The starting design is a 92-residue helical minibinder directed against a YfbM family protein from Nocardia, or possibly one domain of it.

Starting design: SRREIRRAGRIFLKFFKKLHKLFRRFGDDEDAARRFIRRRTGSRDAVDFLIALYRFVRDGGDRRDLRRILRLLRRNRDLEREGDRFSRLVRR

Target: MGMVMGFTAITAEEMAVAVVDRETAWELARERHGFGQVYLDKAWDGLRYLMRAGGVGVDLLEDGTLLDDGDWLSVWSVDEVAEAAVALETVPFADLRGWYDPARMNAADVYPEIWESDWALDYLLNYYRDLRSFFLGTAAKQRAALMTLG

Predicted structure:
């Protein structure tokens, strides 16, 4: 229940197919076991808020390219992954945590509005680490990525 | 076009973020959700859009519900204004 975000590393060849064949794109995103994937659960909007406030030049939702059928599936090119990896590499969570402000985040409708909970900051920390690891690893292998939200 | 899809997606996400808690409170009672929505909007198209959003929340993010929402938003550019009005009325 709820909207969860994930990224899946794909090869440039897989990207070329995914951008013209949405069924293949969904298959790659959902059935790719054992390859680079990151699951962000419901943390994605909280991370977007902190990254924007802290000047990380990556927007998990707005970056990349949405596919035409209106599904929440985005493709990130090899170059976009590499750029995101550089941005994420330079900013540890310690530099972002000062922007964590539950009252402001809830007032801004940051999904899922859990930010006054004692555990929510550690929740964001853990997923930010996973996000950085995914992008650094994917960029190191010169791969593209698919993003799903749903 | 790609720009139209992005716009519809941004509008959908805005209203999902504003309304998901409200719509969860109706659970499976679509009739109650529909009555609540109808009392607070005068537009049939806005009712259709907001009911589609309620169903998306109820169904746990079903792709068919999302496709319907995005299609409605692309067809009728007034829905953002109607949704903004509804959101202001319901006091989050």
């Amino acid at each position: 229940m709820g909207m969860v975000m994930g990224f899946t590393a794909i090869t440039a060849e897989e990207m070329a197919v995914a951008v013209v064949d949405r069924e293949t794109a969904w298959e790659l995103a959902r059935e790719r076991h054992g390859f680079g994937q990151v699951y962000l659960d419901k943390a994605w909007d909280g991370l977007r808020y902190l990254m924007r406030a802290g000047g990380v030049g990556v927007d998990l939702l707005e970056d990349g390219t949405l596919l035409d059928d209106g599904d929440w599936l985005s493709v990130w090119s090899v170059d976009e992954v590499a750029e995101a990896a550089v941005a994420l590499e330079t900013v540890p969570f310690a530099d972002l945590r000062g922007w964590y402000d539950p009252a402001r985040m809830n007032a801004a409708d940051v999904y899922p509005e859990i930010w006054e909970s004692d555990w929510a900051l550690d929740y964001l920390l853990n997923y930010y680490r996973d996000l950085r690891s995914f992008f650094l690893g994917t960029a190191a292998k010169q791969r593209a990525a698919l993003m799903t939200l749903g | 076009s790609r720009r139209e899809i992005r716009r519809a997606g941004r509008i959908f996400l805005k209203f999902f973020k504003k309304l998901h808690k409200l719509f969860r409170r109706f659970g499976d009672d679509e009739d109650a959700a529909r009555r609540f929505i109808r009392r607070r909007t005068g537009s049939r198209d806005a009712v259709d859009f907001l009911i589609a959003l309620y169903r998306f929340v109820r169904d746990g993010g079903d792709r068919r519900d999302l496709r319907r929402i995005l299609r409605l938003l692309r067809r009728n550019r007034d829905l953002e204004r109607e949704g903004d009005r509804f959101s202001r009325l319901v006091r989050r």

The binder's first helix lies across a surface made mostly of target loops. Its hydrophobic residues meet the target's Met3, Trp44, Leu61, Trp72 and Tyr111, while its arginines and lysines pair with the target's Asp45, Glu62, Asp109 and Glu113. Helix 3 also touches target Met3, and helix 4 reaches target Trp26, Gly70 and Trp72. All structures and changes in binding described here come from computation, not experiment. Each mutant is built from, and compared with, the working design, meaning the best so far, and swaps always name binder residues.

The first mutant is Arg6Gln + Arg58His. Arg6, in helix 1, forms a salt bridge with target Glu62, hydrogen-bonds to the backbone of Glu62 and Gly64, and rests on target Leu66. Arg58, in helix 3, has no steady contact. The mutant is predicted to bind more weakly and is discarded. It has no reliable pose. Glutamine is shorter and uncharged, so it probably cannot replace the arginine's bonds, although either swap could be responsible.

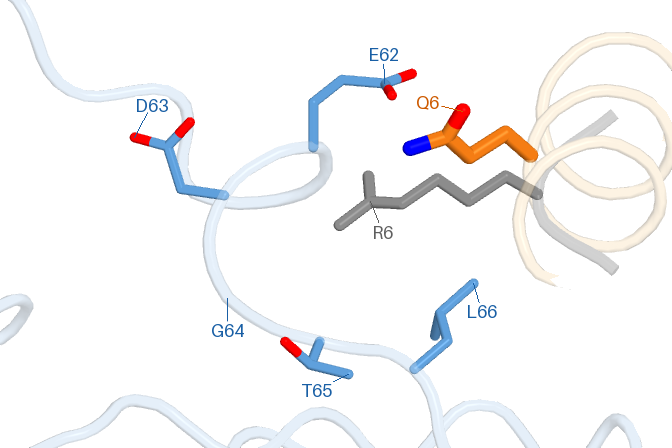
Arg6Gln overlaid on the earlier pose near target Glu62, Gly64 and Leu66, with the old side chain gray, the new one orange and target residues blue. The close-ups each come from a single predicted structure, whose polar contacts are dashed; the text counts only contacts that most of the models share.

Leu66His changes a helix 4 residue that lies against target Trp72. It is predicted to bind much more tightly and becomes the working design. The histidine hydrogen-bonds to Trp72 and the Gly70 backbone and touches Asp71, while binder Arg63 gains a salt bridge to target Asp68. A polar ring plausibly suits this loop's exposed backbone, but other contacts shift too, so the gain may not come from the histidine's own bonds.

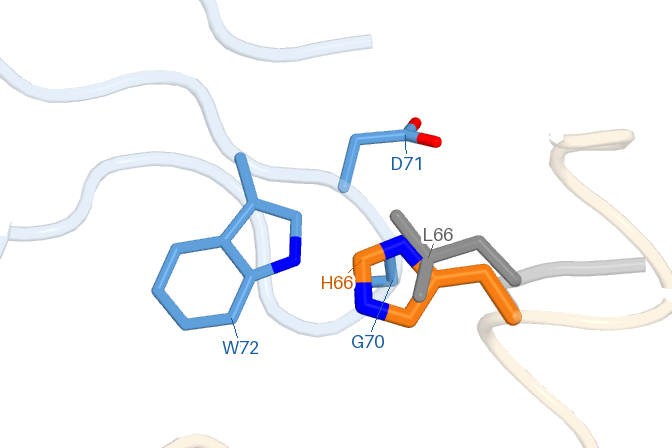
Leu66His beside target Gly70, Asp71 and Trp72.

Lys17Asn + Arg67Asn removes two positive charges. Lys17, in helix 1, pairs with target Asp45, touches Asp109 and sits near the like-charged Arg48. Arg67, in helix 4, pairs with target Asp68 and Asp71, touches Gly70 and lies near Arg22. The mutant ranks far worse, and no dependable complex emerges. Lost charge pairing at either site is a likely cause.

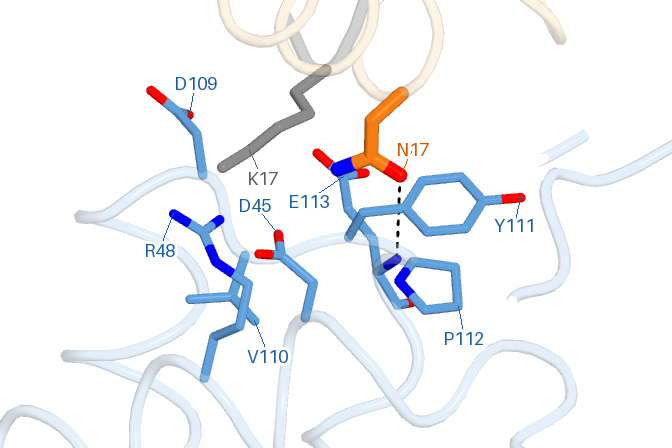
Lys17Asn with target Asp45, Arg48, Asp109 and Tyr111.

Asp45Glu lengthens an acidic side chain in the binder's helix 3 that makes no steady contact with the target. This conservative swap is predicted to be strongly deleterious. The pose becomes uncertain, a result the contacts do not explain.

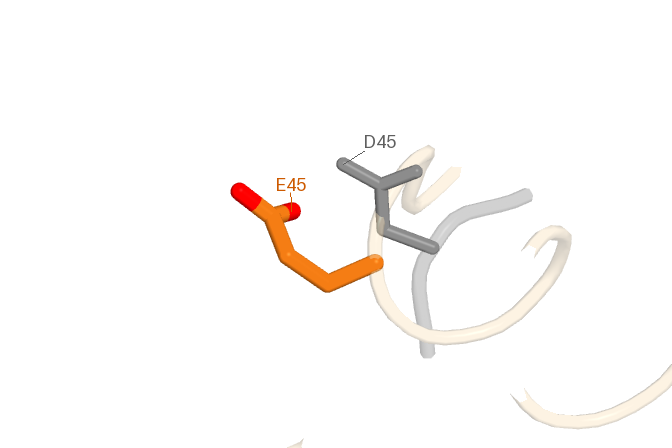
Asp45Glu in the binder, with no target residue near enough to be drawn.

Ala8Ile + Gly9Lys enlarges two neighbors in helix 1. Ala8 has no lasting contact, and Gly9 only grazes target Trp72. The pair is expected to enhance affinity, and both swaps are kept. Ile8 still makes no steady contact, but Lys9 lies along target Leu66 and Trp72 and hydrogen-bonds to the Asp71 backbone. The lysine seems the likelier contributor, since its hydrocarbon stem can cover nonpolar surface while its amine reaches a carbonyl.

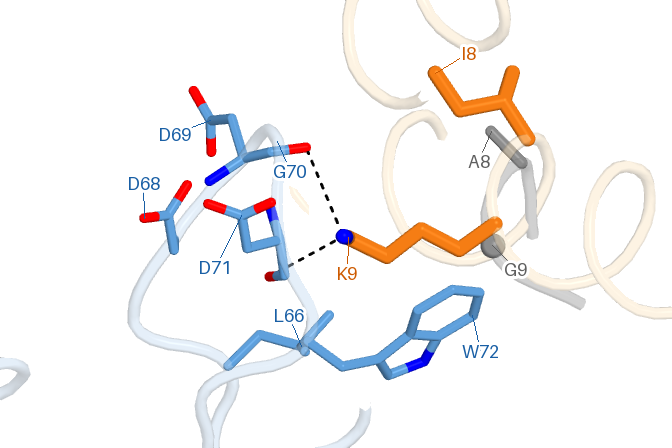
Ala8Ile + Gly9Lys near target Leu66, Asp71 and Trp72.

In Ile5Arg + His66Leu, the isoleucine being replaced rests on target Asp69, and the histidine bonds to the Gly70 backbone and touches Asp71 and Trp72. The mutant is expected to be a weaker binder and is set aside. Arg5 forms a salt bridge with Asp69, while Leu66 of the binder only brushes the loop. Either swap may carry the cost, and an added salt bridge does not guarantee a better prediction.

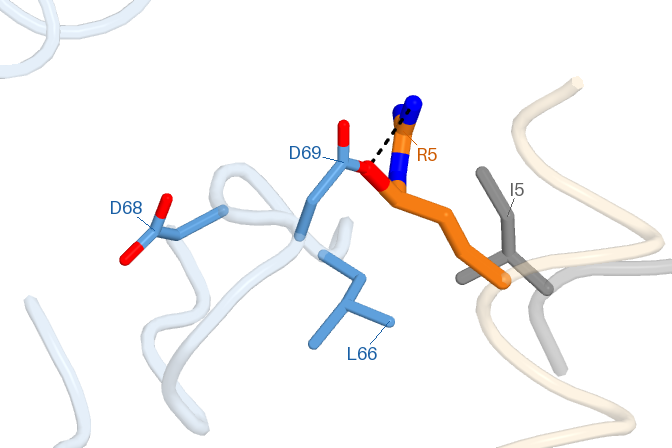
Ile5Arg next to target Leu66, Asp68 and Asp69.

Arg58Tyr puts an aromatic ring at a helix 3 position without a steady target partner. A large drop in affinity is predicted, and the binder cannot be placed with confidence. No lost contact accounts for this, though the arginine might support the binder's fold or its general attraction to an acidic surface.

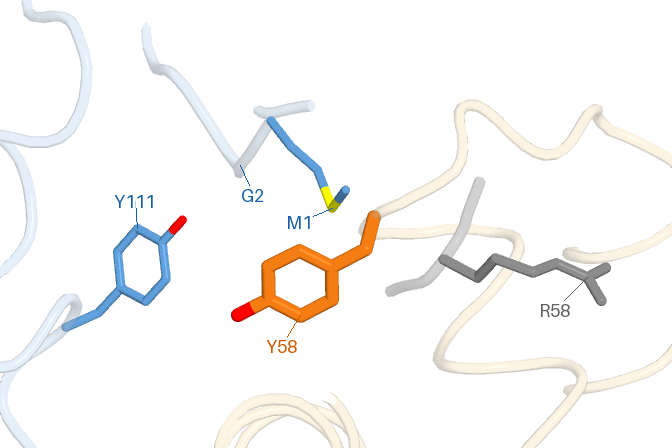
Arg58Tyr overlaid on the earlier pose, with target Met1, Gly2 and Tyr111.

Arg2Ala + Arg10Gln replaces two helix 1 arginines. Arg2 makes glancing contact with target Thr65, and Arg10 forms a salt bridge with Glu62. The change is predicted to be neutral, so the working design stands. Ala2 has no steady partner, but Gln10 touches and hydrogen-bonds to Glu62. A neutral donor apparently suffices here, perhaps because Arg6 already supplies that glutamate with a countercharge.

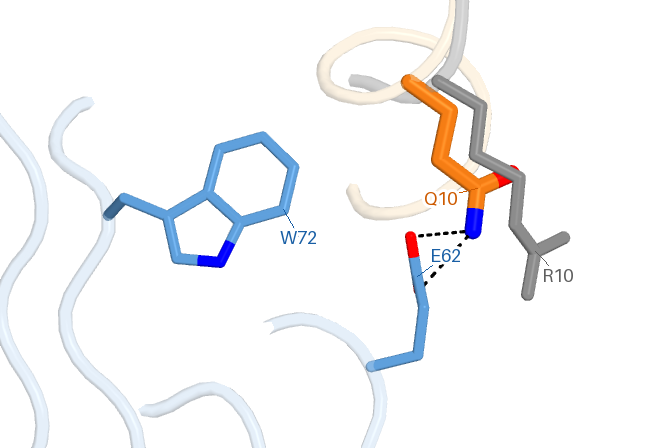
Arg10Gln beside target Glu62 and Trp72.

Lys17Glu + Arg58Gln reverses the charge that pairs with target Asp45 near Arg48, and neutralizes the unpartnered arginine in helix 3. The mutant is predicted to bind far more weakly. Its pose is unresolved. Glutamate would be expected to repel Asp45, but replacing Arg58 has already proved costly alone, so the two effects cannot be separated.

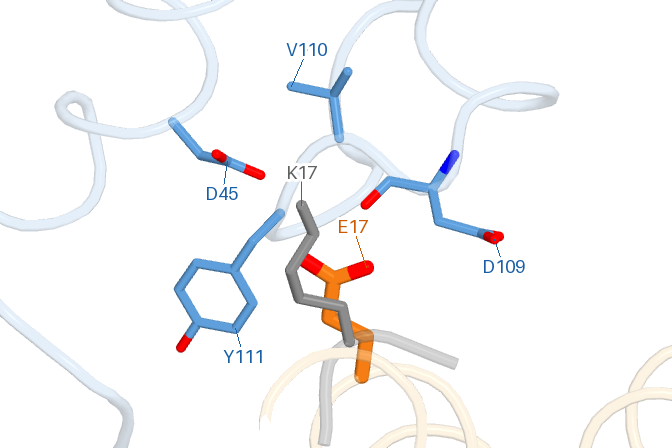
Lys17Glu overlaid on the earlier pose, near target Asp45, Asp109 and Tyr111.

Lys17Ser + Phe56Met shortens the same lysine and replaces a helix 3 ring that sits on target Met3. This combination ranks much worse, with no trustworthy pose. Serine cannot make the salt bridge to Asp45, and a flexible methionine may cover Met3 less well than a flat ring.

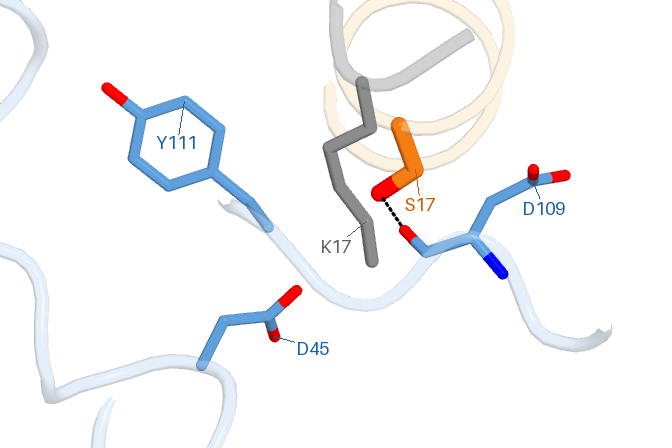
Lys17Ser with target Asp45, Asp109 and Tyr111.

Arg2Trp + Arg3Glu alters the start of helix 1, where Arg2 just reaches target Thr65 and Arg3 has no steady partner. The mutant is expected to be a stronger binder and takes over as the working design. Trp2 spreads across target Leu66, Leu67, Asp68 and Asp69, although binder Phe12 and His66 lose contact with Trp72. The broad indole probably helps by covering loop surface that arginine missed. Glu3 makes no steady contact, but could contribute by stabilizing the helix's amino end.

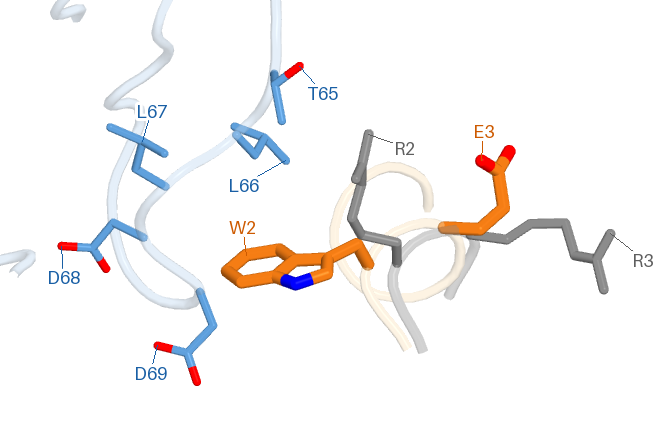
Arg2Trp + Arg3Glu by the target loop from Thr65 to Asp69.

Leu13Val + Arg91Glu changes a helix 1 leucine nestled among target Met3, Trp44 and Leu61, and an arginine in the binder's tail that pairs with target Asp109. The swaps are expected to reduce affinity and are dropped. Val13 touches only Trp72, apparently too short to reach the hydrophobic cluster, and Glu91 sets a negative charge beside Asp109. Both could contribute.

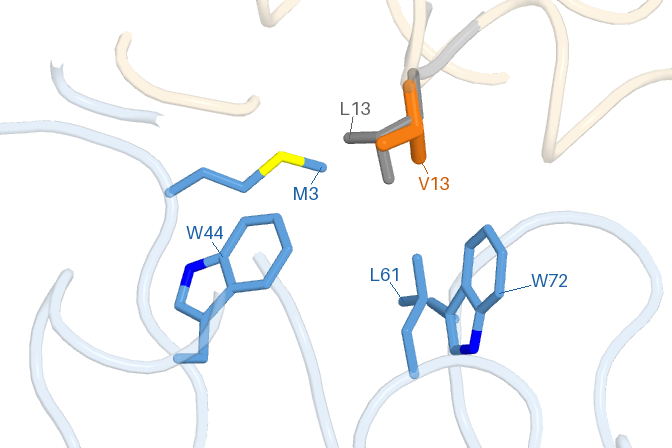
Leu13Val among target Met3, Trp44, Leu61 and Trp72.

Arg63Met + Leu70Ile lies in helix 4. Arg63 forms a salt bridge with target Asp71, despite the nearby Arg30, and Leu70 leans on target Gly70. The pair is predicted to be highly deleterious. Neither new residue keeps a steady contact, and binder Arg91 loses its bridge to Asp109. Helix 4 may need the charge, the leucine's shape, or both to hold against this loop.

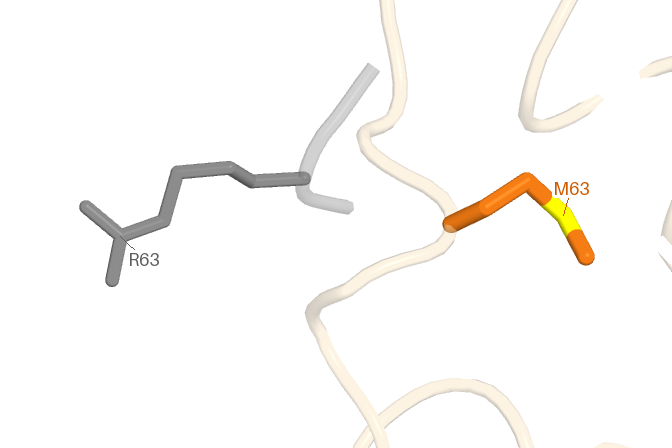
Arg63Met with the old binder overlaid on the new pose and no target residue near enough to be drawn.

Phe16Arg + Phe56His makes two aromatic positions more polar. Both rings contact target Met3, and Phe16, in helix 1, also meets Tyr111. Much weaker binding is predicted, and no convincing pose remains. Polar groups are probably expensive to bury against methionine, and the rings may also support the binder's own core.

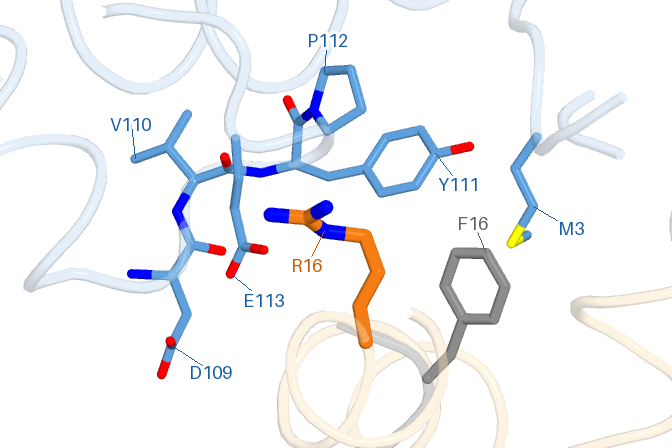
Phe16Arg overlaid on the earlier pose, near target Met3 and Tyr111.

Lys17Leu + His20Trp adds hydrophobic surface to helix 1. Lys17 now touches target Tyr111 as well as pairing with Asp45, and His20 rests on Tyr111 and Pro112. The mutant ranks far below the working design. Leu17 keeps the Tyr111 contact but loses the salt bridge, and Trp20 finds no new partner. Every mutant lacking Lys17 fares badly, which points to its charge, although each also carries a second swap.

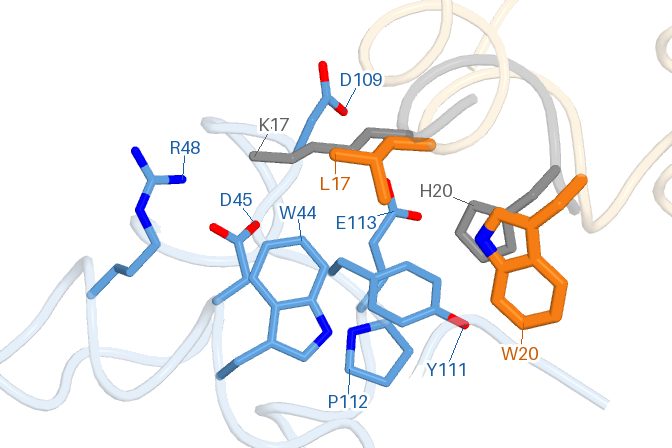
Lys17Leu + His20Trp near target Asp45, Tyr111 and Pro112.

Phe12Asn replaces a helix 1 ring that at this stage only skims target Met3. It is expected to be a much weaker binder. Asn12 has no steady contact, and binder Arg6 loses its salt bridge and backbone hydrogen bonds at target Glu62 and Gly64. The phenylalanine may therefore act indirectly, holding the helix in position for other residues.

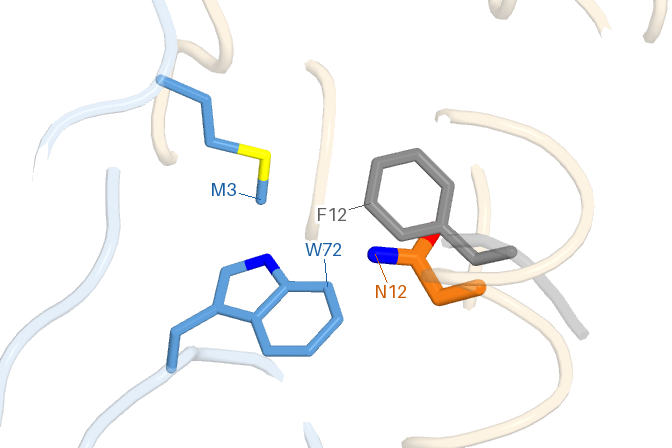
Phe12Asn with target Met3 and Trp72.

Lys9Leu changes the side chain that lies on target Leu66, Asp69 and Trp72 and bonds to the Asp71 backbone. The swap is predicted to reduce affinity sharply, leaving the pose in doubt. Leucine has no amine and a shorter, branched shape, which suggests that hydrophobic bulk alone is not enough in this acidic loop.

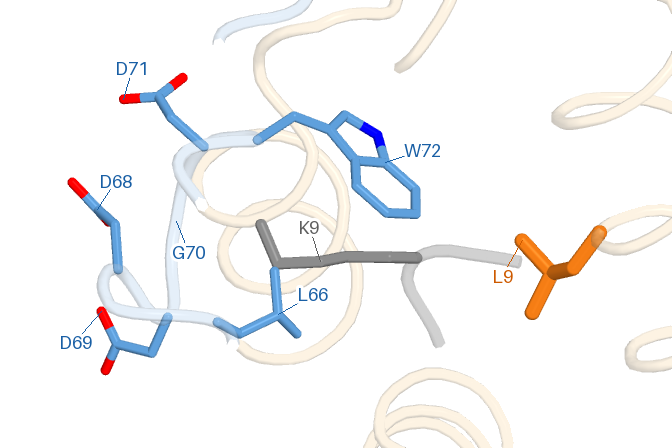
Lys9Leu overlaid on the earlier pose, near target Leu66, Asp69, Asp71 and Trp72.

His66Leu, made alone, removes hydrogen bonds to target Asp71 and the Gly70 backbone. It ranks about level with the working design, which keeps its histidine. The leucine makes only light contact with those two residues. Histidine's large early advantage thus seems to depend on context, perhaps because Lys9 and Trp2 now secure the same loop. This also casts suspicion on Ile5Arg in the earlier pair, though that mutant lacked Trp2.

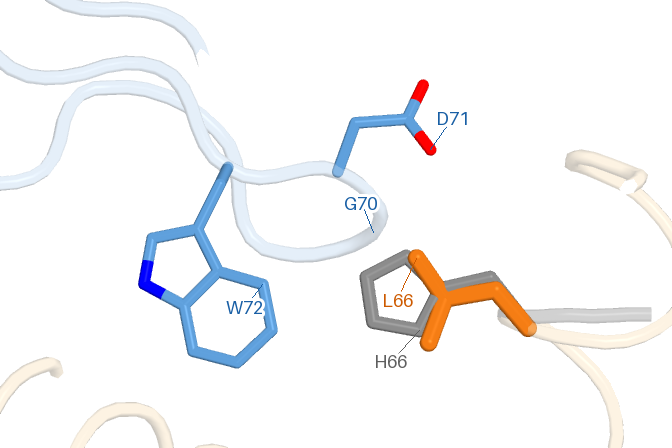
His66Leu beside target Gly70, Asp71 and Trp72.

The best design carries Arg2Trp + Arg3Glu + Ala8Ile + Gly9Lys + Leu66His. It has a confidently modelled interface and is predicted to bind far more tightly than the starting design.

Final design: SWEEIRRIKRIFLKFFKKLHKLFRRFGDDEDAARRFIRRRTGSRDAVDFLIALYRFVRDGGDRRDHRRILRLLRRNRDLEREGDRFSRLVRR

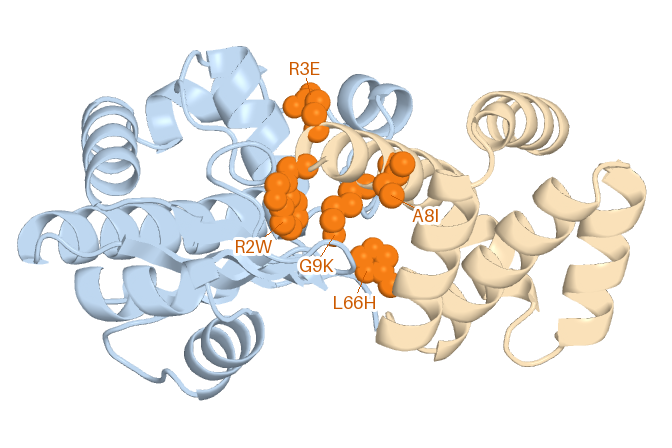
The final complex, with the target pale blue, the binder pale orange and side chains that differ from the start as orange spheres.

Against this target, the predictions favor a hydrophobic center bordered by positive charges. Binder Leu13, Phe16 and Phe56 gather around target Met3, with Phe12 apparently supporting them. Along the target's acidic loop from Glu62 to Trp72, the favored residues are a large aromatic at binder position 2, lysine at 9, and arginines at 6, 63 and 67, with Ile5 and Leu70 adding packing. Toward the other end of the site, Lys17 pairs with target Asp45 and Arg91 with Asp109. Much of this evidence comes from paired swaps, so individual contributions remain uncertain.

Position 10 tolerates glutamine, and histidine at 66 is favored early but replaceable once the neighboring contacts are in place. The predictions argue against shrinking the central hydrophobic residues or making them polar, replacing Lys9 or Lys17 with leucine, and placing acids opposite the target's aspartates. They also favor leaving binder Asp45 and Arg58 alone, even though neither has a steady contact with the target.